Substitutions in an antibody Fv designed against a Chloroflexia gamma-glutamylcyclotransferase

Target, gamma-glutamylcyclotransferase from a Chloroflexia bacterium (possibly one domain of the protein): MTDDSNTYGFLFGADMEPGKIRRNPLTSESRFVSIGSISPTSVTEVGLLLPEVDEIWGLVVTLPRADSTLNYPRTSVTLRSGTVVQAALLTDTASFGTVEDIVAEAYYWELPRAWREALEGKADT

Starting Fv: VH: EVQLVESGGGLVQPGGSLRLSCAASEFTSDDYHMSWVRQAPGKGLEWVSVIKDDDSIYYADSVKGRFTISRDSSKNTLYLQMNSLRAEDTAVYYCARGLAGGPFWYWGQGTLVTVSS VL: DIQMTQPPSPLFASVGDRVTITCRASQSIKYNLAWYQQKPGKAPKLLIYKAFMMLSGVPSRFSGSGSETEFTLTISSLQPDDFATYYCQQLKSNPRTFGQGTKVEIK

The site combines helical residues (P18, G19, I21, R22, Y108, W109, R113 and R116), a strand running from R31 to I35, and loop residues including S28, R80 and E110. Binder residues carry the prefix HC (heavy chain) or LC (light chain), and residues without a prefix belong to the target. Numbering is sequential along each chain and follows no antibody scheme. All structures are predicted, and every statement about binding derives from computed assessments of their interfaces, not from measurement.

In the starting model, the light chain makes most of the contacts. LC Y31 and LC F52 lie against R22, LC K50 against Y108, and LC Y49 against F32 and W109, while the stretch from LC M54 to LC V58 meets R31 and F32. HC W105 also rests on F32. Each round modifies the reference, meaning the best design so far, and is compared with it.

Round 1. LC Y31N, in CDR-L1, is predicted to be strongly deleterious. The tyrosine packs against R22 and forms a hydrogen bond with it, whereas the asparagine variant cannot be placed on the target with confidence. Asparagine can also form hydrogen bonds, but it is short and polar, so the loss of the ring's broad packing surface is a plausible cause. The starting design remains the reference.

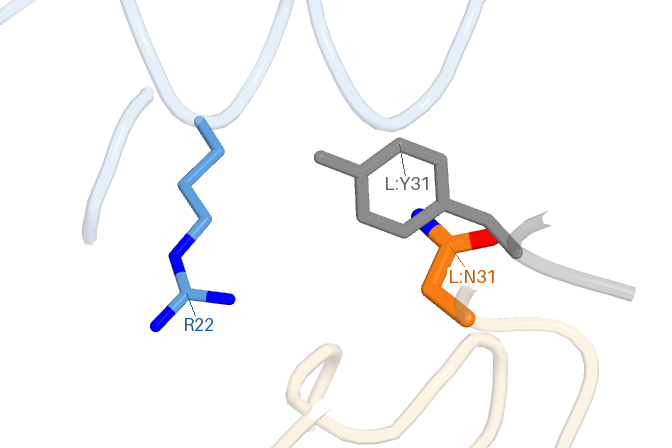
LC Y31N beside R22, with the old side chain in gray, the new one in orange and target residues in blue, as in all close-ups. Only one of the repeated predictions is pictured each time, with dashes for its possible hydrogen bonds; some don't hold up in repeat predictions, and the text doesn't count them.

Round 2. With LC F52D, in CDR-L2, the modelled interface deteriorates sharply. The phenylalanine covers P18 and R22, and the model with aspartate yields no reliable binding arrangement. Although a carboxylate might be expected to pair with arginine, this position probably needs a nonpolar surface to lie against the proline ring and the arginine's aliphatic stem. The substitution is discarded.

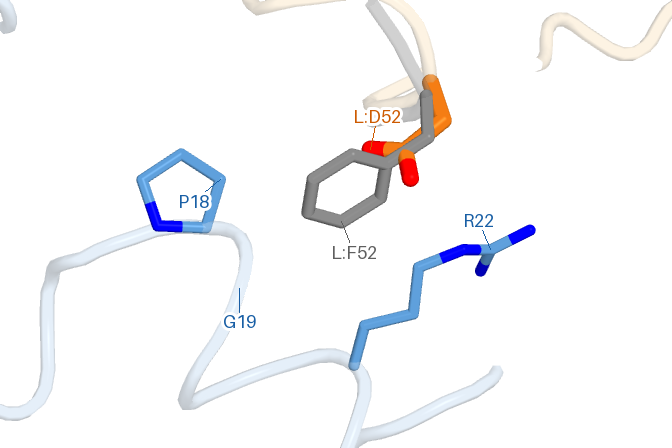
LC F52D with target residues P18, G19 and R22.

Round 3. HC W105Q, in CDR-H3, is predicted to be beneficial. The tryptophan rests on F32, while the glutamine makes no persistent contact with the target. The gains appear elsewhere: HC H33 forms a hydrogen bond to E110, LC Y31 packs on G19, and LC M53 reaches W109. LC Y31 also gives up its hydrogen bond to R22. Removing the bulky indole may allow the Fv to settle into a better overall orientation. This variant becomes the reference.

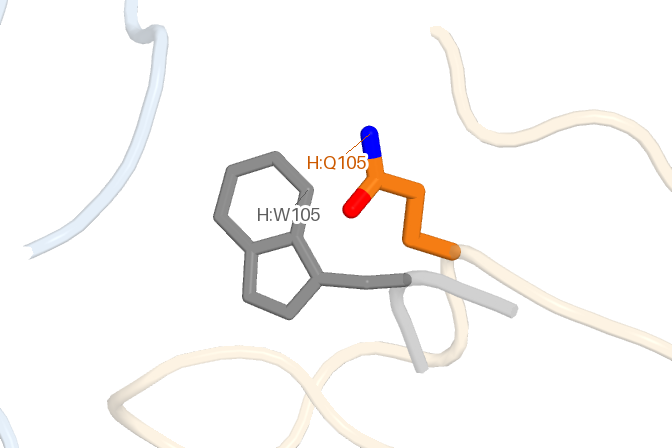
HC W105Q, with the earlier binder superposed on the new pose and no target residue near enough to be shown.

Round 4. The variant carrying HC L99E, also in CDR-H3, is predicted to bind more tightly. The leucine packs on F32, but the glutamate only grazes F32, S34, I35 and R80, and LC M53 loses its contact with W109. These contacts do not account for the gain. One possibility is that a negative charge suits the surroundings of R80, although no salt bridge is seen. HC E99 joins HC Q105 in the reference.

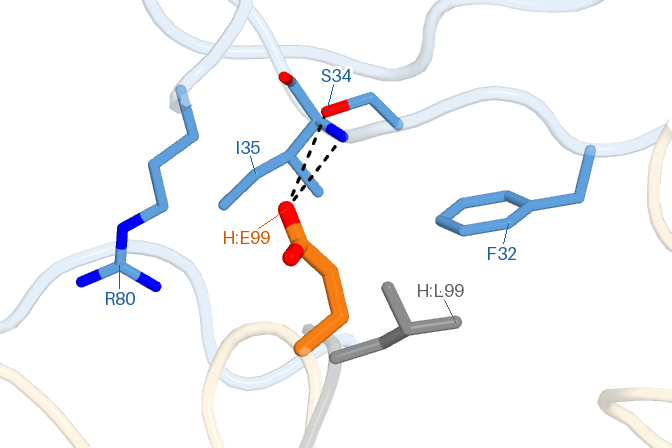
HC L99E with target residues F32, S34, I35 and R80.

Round 5. HC D53N, in CDR-H2, causes the modelled interface to deteriorate markedly. The aspartate forms a salt bridge with R116, and its backbone accepts a hydrogen bond from R113. The asparagine keeps neither interaction and only brushes R80. Because the two side chains are almost the same size and shape, the result points to the negative charge as the feature that holds this loop against the arginine-bearing helix. HC D53 is retained.

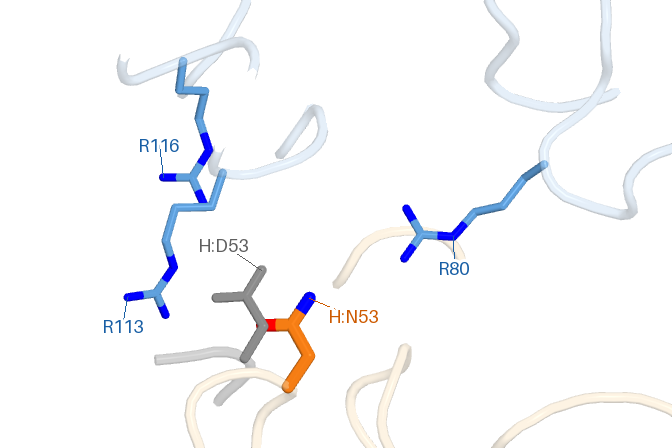
HC D53N with target residues R80, R113 and R116.

Round 6. LC M54L, in CDR-L2, is predicted to be neutral. Leucine packs on R31 as methionine does, and the main-chain hydrogen bond with F32 persists. HC D54 gains a contact with R113 without changing the outcome. A backbone interaction is largely indifferent to such a conservative exchange, and either nonpolar side chain appears adequate against R31. The reference keeps its methionine.

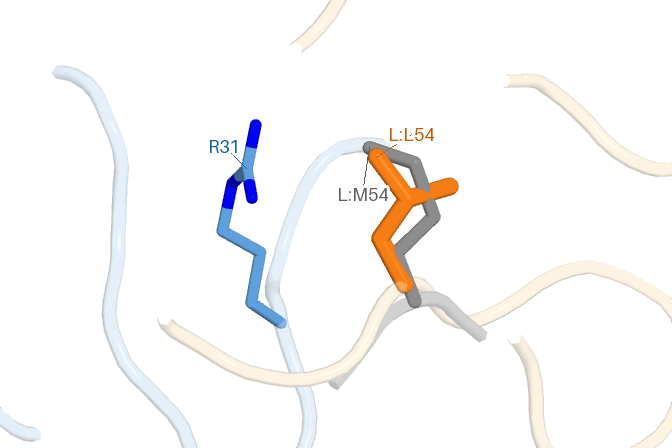
LC M54L beside target residue R31.

Round 7. Predicted binding is essentially unchanged by LC L55Y, at the next position of CDR-L2. With leucine, the residue contributes a hydrogen bond from its backbone to R31. With tyrosine, that bond gives way to packing on F32. The gain and the loss may roughly cancel, and the substitution is not carried forward.

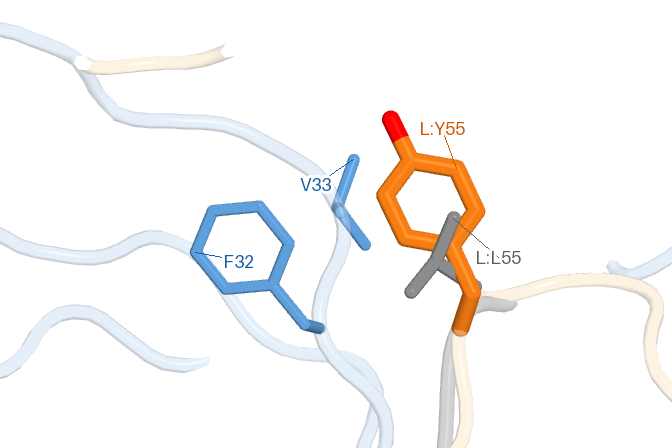
LC L55Y with target residues F32 and V33.

Round 8. The HC A100F variant, altered in CDR-H3, is predicted to bind much more weakly. The alanine sits in light contact with I35, W109 and E110. The phenylalanine packs on I35 and R80 instead, and LC M53 regains W109, yet these additions bring no benefit. The ring is probably too large for the space that alanine occupies, so that accommodating it disturbs the fit of the loop. The alanine stays.

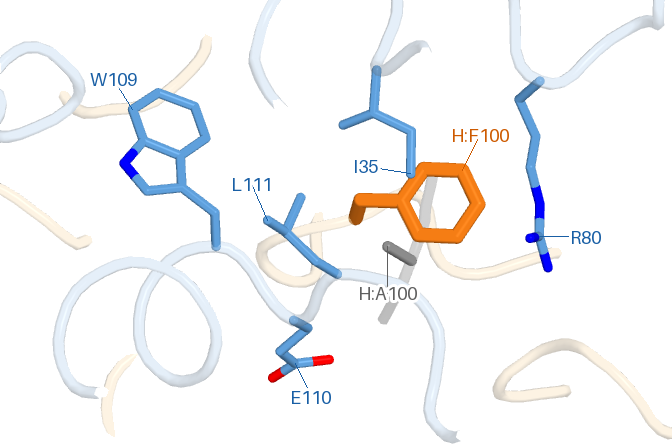
HC A100F with target residues I35, R80, W109 and E110.

Round 9. A strongly deleterious effect is predicted for LC Y31R. In the current reference, the tyrosine lies over P18 and G19. The arginine leaves both and packs against R22, bringing two positive charges close together. Electrostatic repulsion, added to the loss of a nonpolar cover for the helix, is the likely explanation. The reference is unchanged.

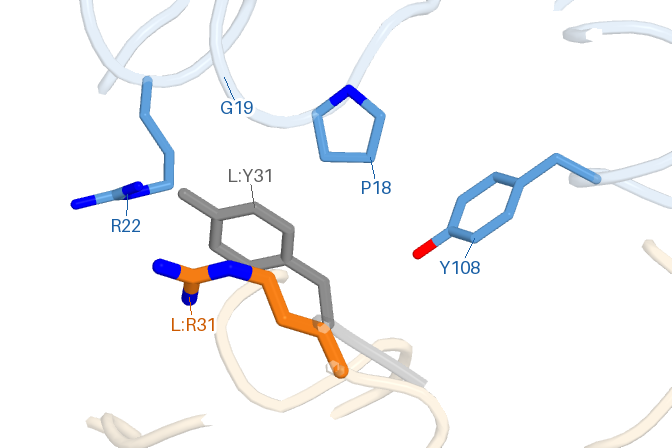
LC Y31R with target residues P18, G19, R22 and Y108.

Round 10. LC Y31F leaves the modelled interface about as good as before. The phenylalanine preserves the packing on P18 and G19, extends it to R22, and forms a hydrogen bond to Y108 through its backbone. LC M53 again touches W109. The tyrosine hydroxyl thus appears dispensable, which fits the view that this position works mainly through nonpolar contact. With no clear gain, the tyrosine is kept.

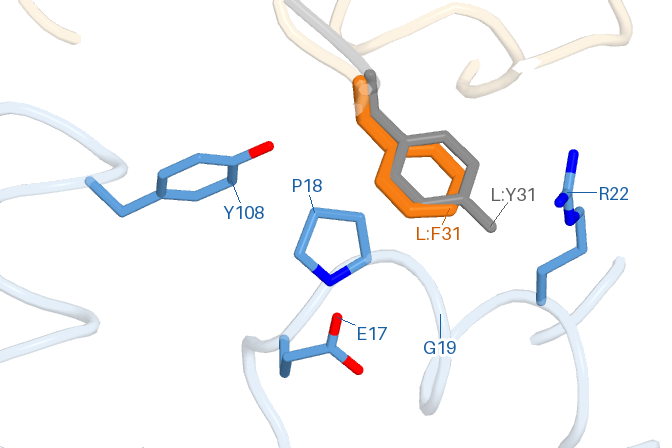
LC Y31F with target residues P18, G19, R22 and Y108.

Round 11. LC K30G and LC N32D are introduced together in CDR-L1, and the modelled interface improves. Neither lysine nor glycine at LC position 30 makes a lasting contact with the target. LC D32 keeps the packing that asparagine has on Y108 and adds a hydrogen bond to it. Elsewhere, HC E99 gains packing on S34 and a backbone hydrogen bond to R80, and LC Y31 gains R22, while the LC L55 backbone loses its bond to R31. A carboxylate is a good acceptor for a tyrosine hydroxyl, and both substitutions make the loop more negative near an arginine-rich surface. Either effect could contribute, and because neither substitution is tested alone, the credit cannot be divided. Both enter the reference.

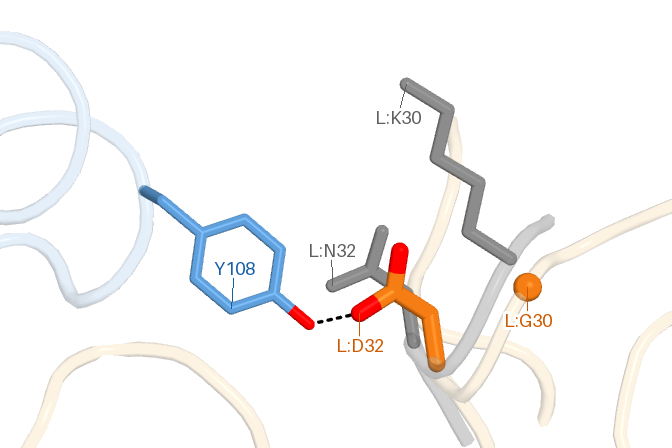
LC K30G and LC N32D, shown with target residue Y108.

Round 12. For LC F52W, the prediction is neutral. The phenylalanine now packs on P18, I21 and R22. The tryptophan keeps I21 and R22 but trades P18 for S28, while LC K50 takes up contact with P18 and LC M53 reaches R31. Set against the aspartate of round 2, this suggests that the patch favors an aromatic face and tolerates a larger one without rewarding it. LC F52 remains in place.

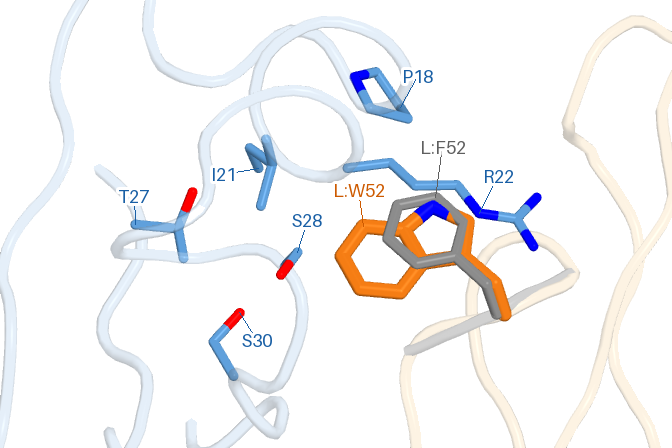
LC F52W with target residues P18, I21, R22 and S28.

Round 13. LC Y31L is predicted to bind about as tightly as the reference. The tyrosine spans P18, G19 and R22, whereas the leucine touches only P18. Aromaticity therefore seems unnecessary, at least in this background. Taken with the asparagine, arginine and phenylalanine variants, the result suggests that what matters is a sizeable hydrophobic side chain against P18. The substitution is not adopted.

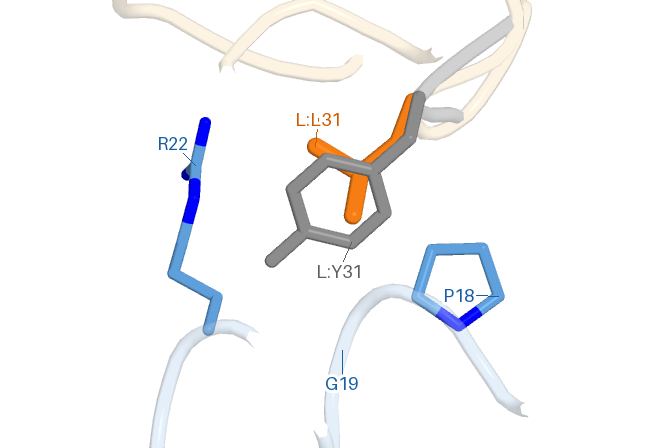
LC Y31L with target residues P18, G19 and R22.

Round 14. The combination of HC A100T and LC L55W is predicted to be deleterious. The threonine replaces alanine's packing on W109 with packing on F32 and I35 and a hydrogen bond to the W109 backbone. The tryptophan packs on F32, where leucine only skims R31 and F32. Meanwhile, HC E99 loses its packing on F32 and S34 and its hydrogen bond to S34. Crowding around F32 may displace the glutamate. The earlier results with HC A100F and LC L55Y make the threonine the more likely cause, but this pair does not isolate it. Neither substitution is kept.

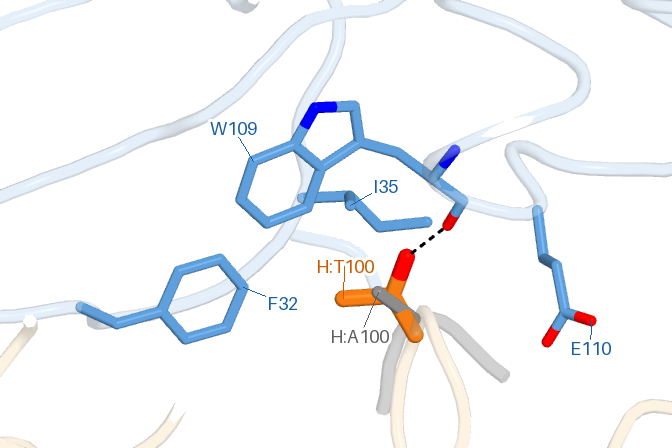
HC A100T with target residues F32, I35, W109 and E110.

Round 15. HC E99D has no appreciable effect on predicted binding. The shorter aspartate gives up glutamate's packing on F32 and S34, but it preserves the hydrogen bond to S34 and the backbone bond to R80, and it adds a bond to the I35 backbone. Since both acids perform similarly and glutamate outperforms leucine, a carboxylate beside this strand appears to matter more than side-chain length. The reference retains glutamate.

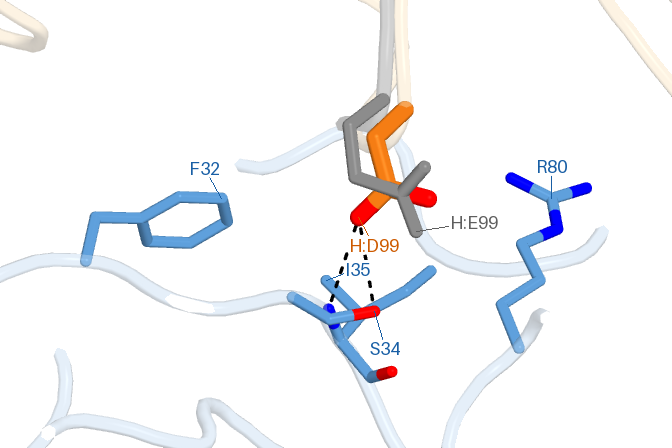
HC E99D with target residues F32, S34, I35 and R80.

Round 16. On introducing HC G102M in CDR-H3, the modelled interface deteriorates. The glycine makes only a glancing contact with E110, and the methionine finds no stable partner on the target. As in round 14, HC E99 loses its packing on F32 and S34 and its hydrogen bond to S34. The effect is probably indirect: glycine permits backbone conformations that other residues disfavor, and replacing it may reshape the loop that presents HC E99. The glycine is retained.

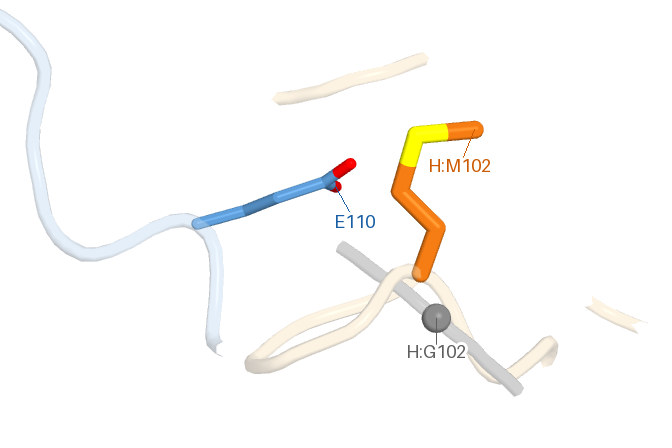
HC G102M beside target residue E110.

Round 17. LC Y31F, now made alongside LC G30 and LC D32, is again predicted to be neutral. Phenylalanine packs on P18, G19 and R22 just as tyrosine does, and the LC L55 backbone recovers its hydrogen bond to R31. The agreement with round 10 supports the inference that the hydroxyl adds little in either background. The reference stands.

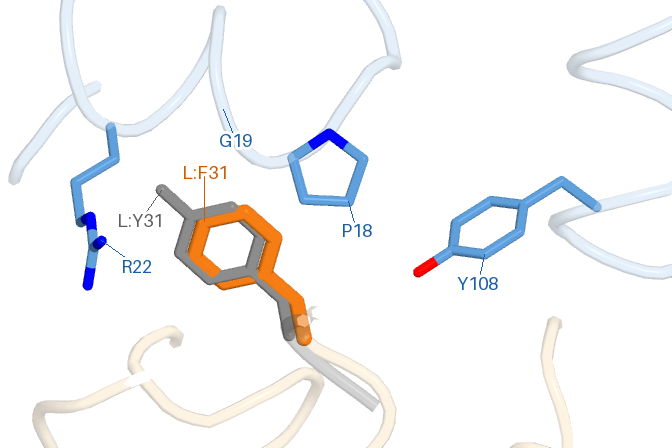
LC Y31F with target residues P18, G19, R22 and Y108.

The best design overall is the reference established in round 11, which carries HC L99E, HC W105Q, LC K30G and LC N32D. It is predicted to bind much more tightly than the starting Fv, and its interface is modelled with confidence.

Final Fv: VH: EVQLVESGGGLVQPGGSLRLSCAASEFTSDDYHMSWVRQAPGKGLEWVSVIKDDDSIYYADSVKGRFTISRDSSKNTLYLQMNSLRAEDTAVYYCARGEAGGPFQYWGQGTLVTVSS VL: DIQMTQPPSPLFASVGDRVTITCRASQSIGYDLAWYQQKPGKAPKLLIYKAFMMLSGVPSRFSGSGSETEFTLTISSLQPDDFATYYCQQLKSNPRTFGQGTKVEIK

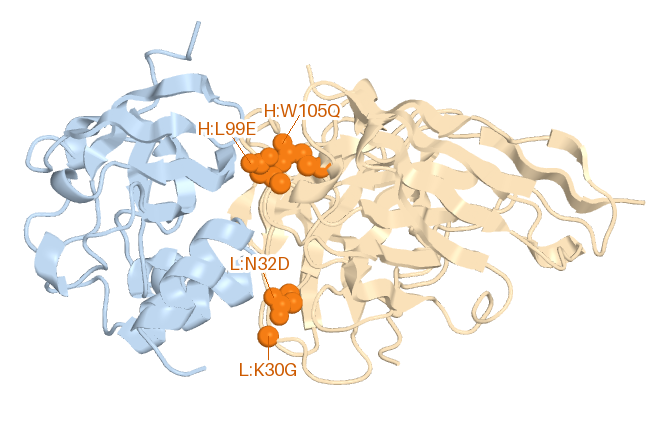
The final complex, with the target in pale blue, the binder in pale orange and the side chains that differ from the start as orange spheres.

Against this target, the predictions favor a binder that combines nonpolar packing with well-placed acidic groups. The helix bearing P18, G19, I21 and R22 is best covered by a sizeable hydrophobic residue at LC position 31 (tyrosine, phenylalanine or leucine) and an aromatic one at LC position 52 (phenylalanine or tryptophan). CDR-L2 and its flanking framework hold R31 and F32 through backbone hydrogen bonds from LC M54, LC S56 and LC V58, and tolerate leucine at LC position 54 or tyrosine at LC position 55. LC Y49 and LC K50 pack around F32, Y108 and W109 in the final model, and HC H33 and LC R96 engage E110, although none of these four is varied.

Acidic residues are favored at HC position 53, opposite R116, and at HC position 99, where either glutamate or aspartate bonds to S34. Aspartate at LC position 32, bonded to Y108, is favored in combination with glycine at LC position 30. In CDR-H3, the models prefer alanine at position 100, glycine at 102, and glutamine over tryptophan at 105. They argue against short polar or charged side chains over P18, a positive charge facing R22, removal of the charge on HC D53, and added bulk in CDR-H3, even when that bulk makes new contacts.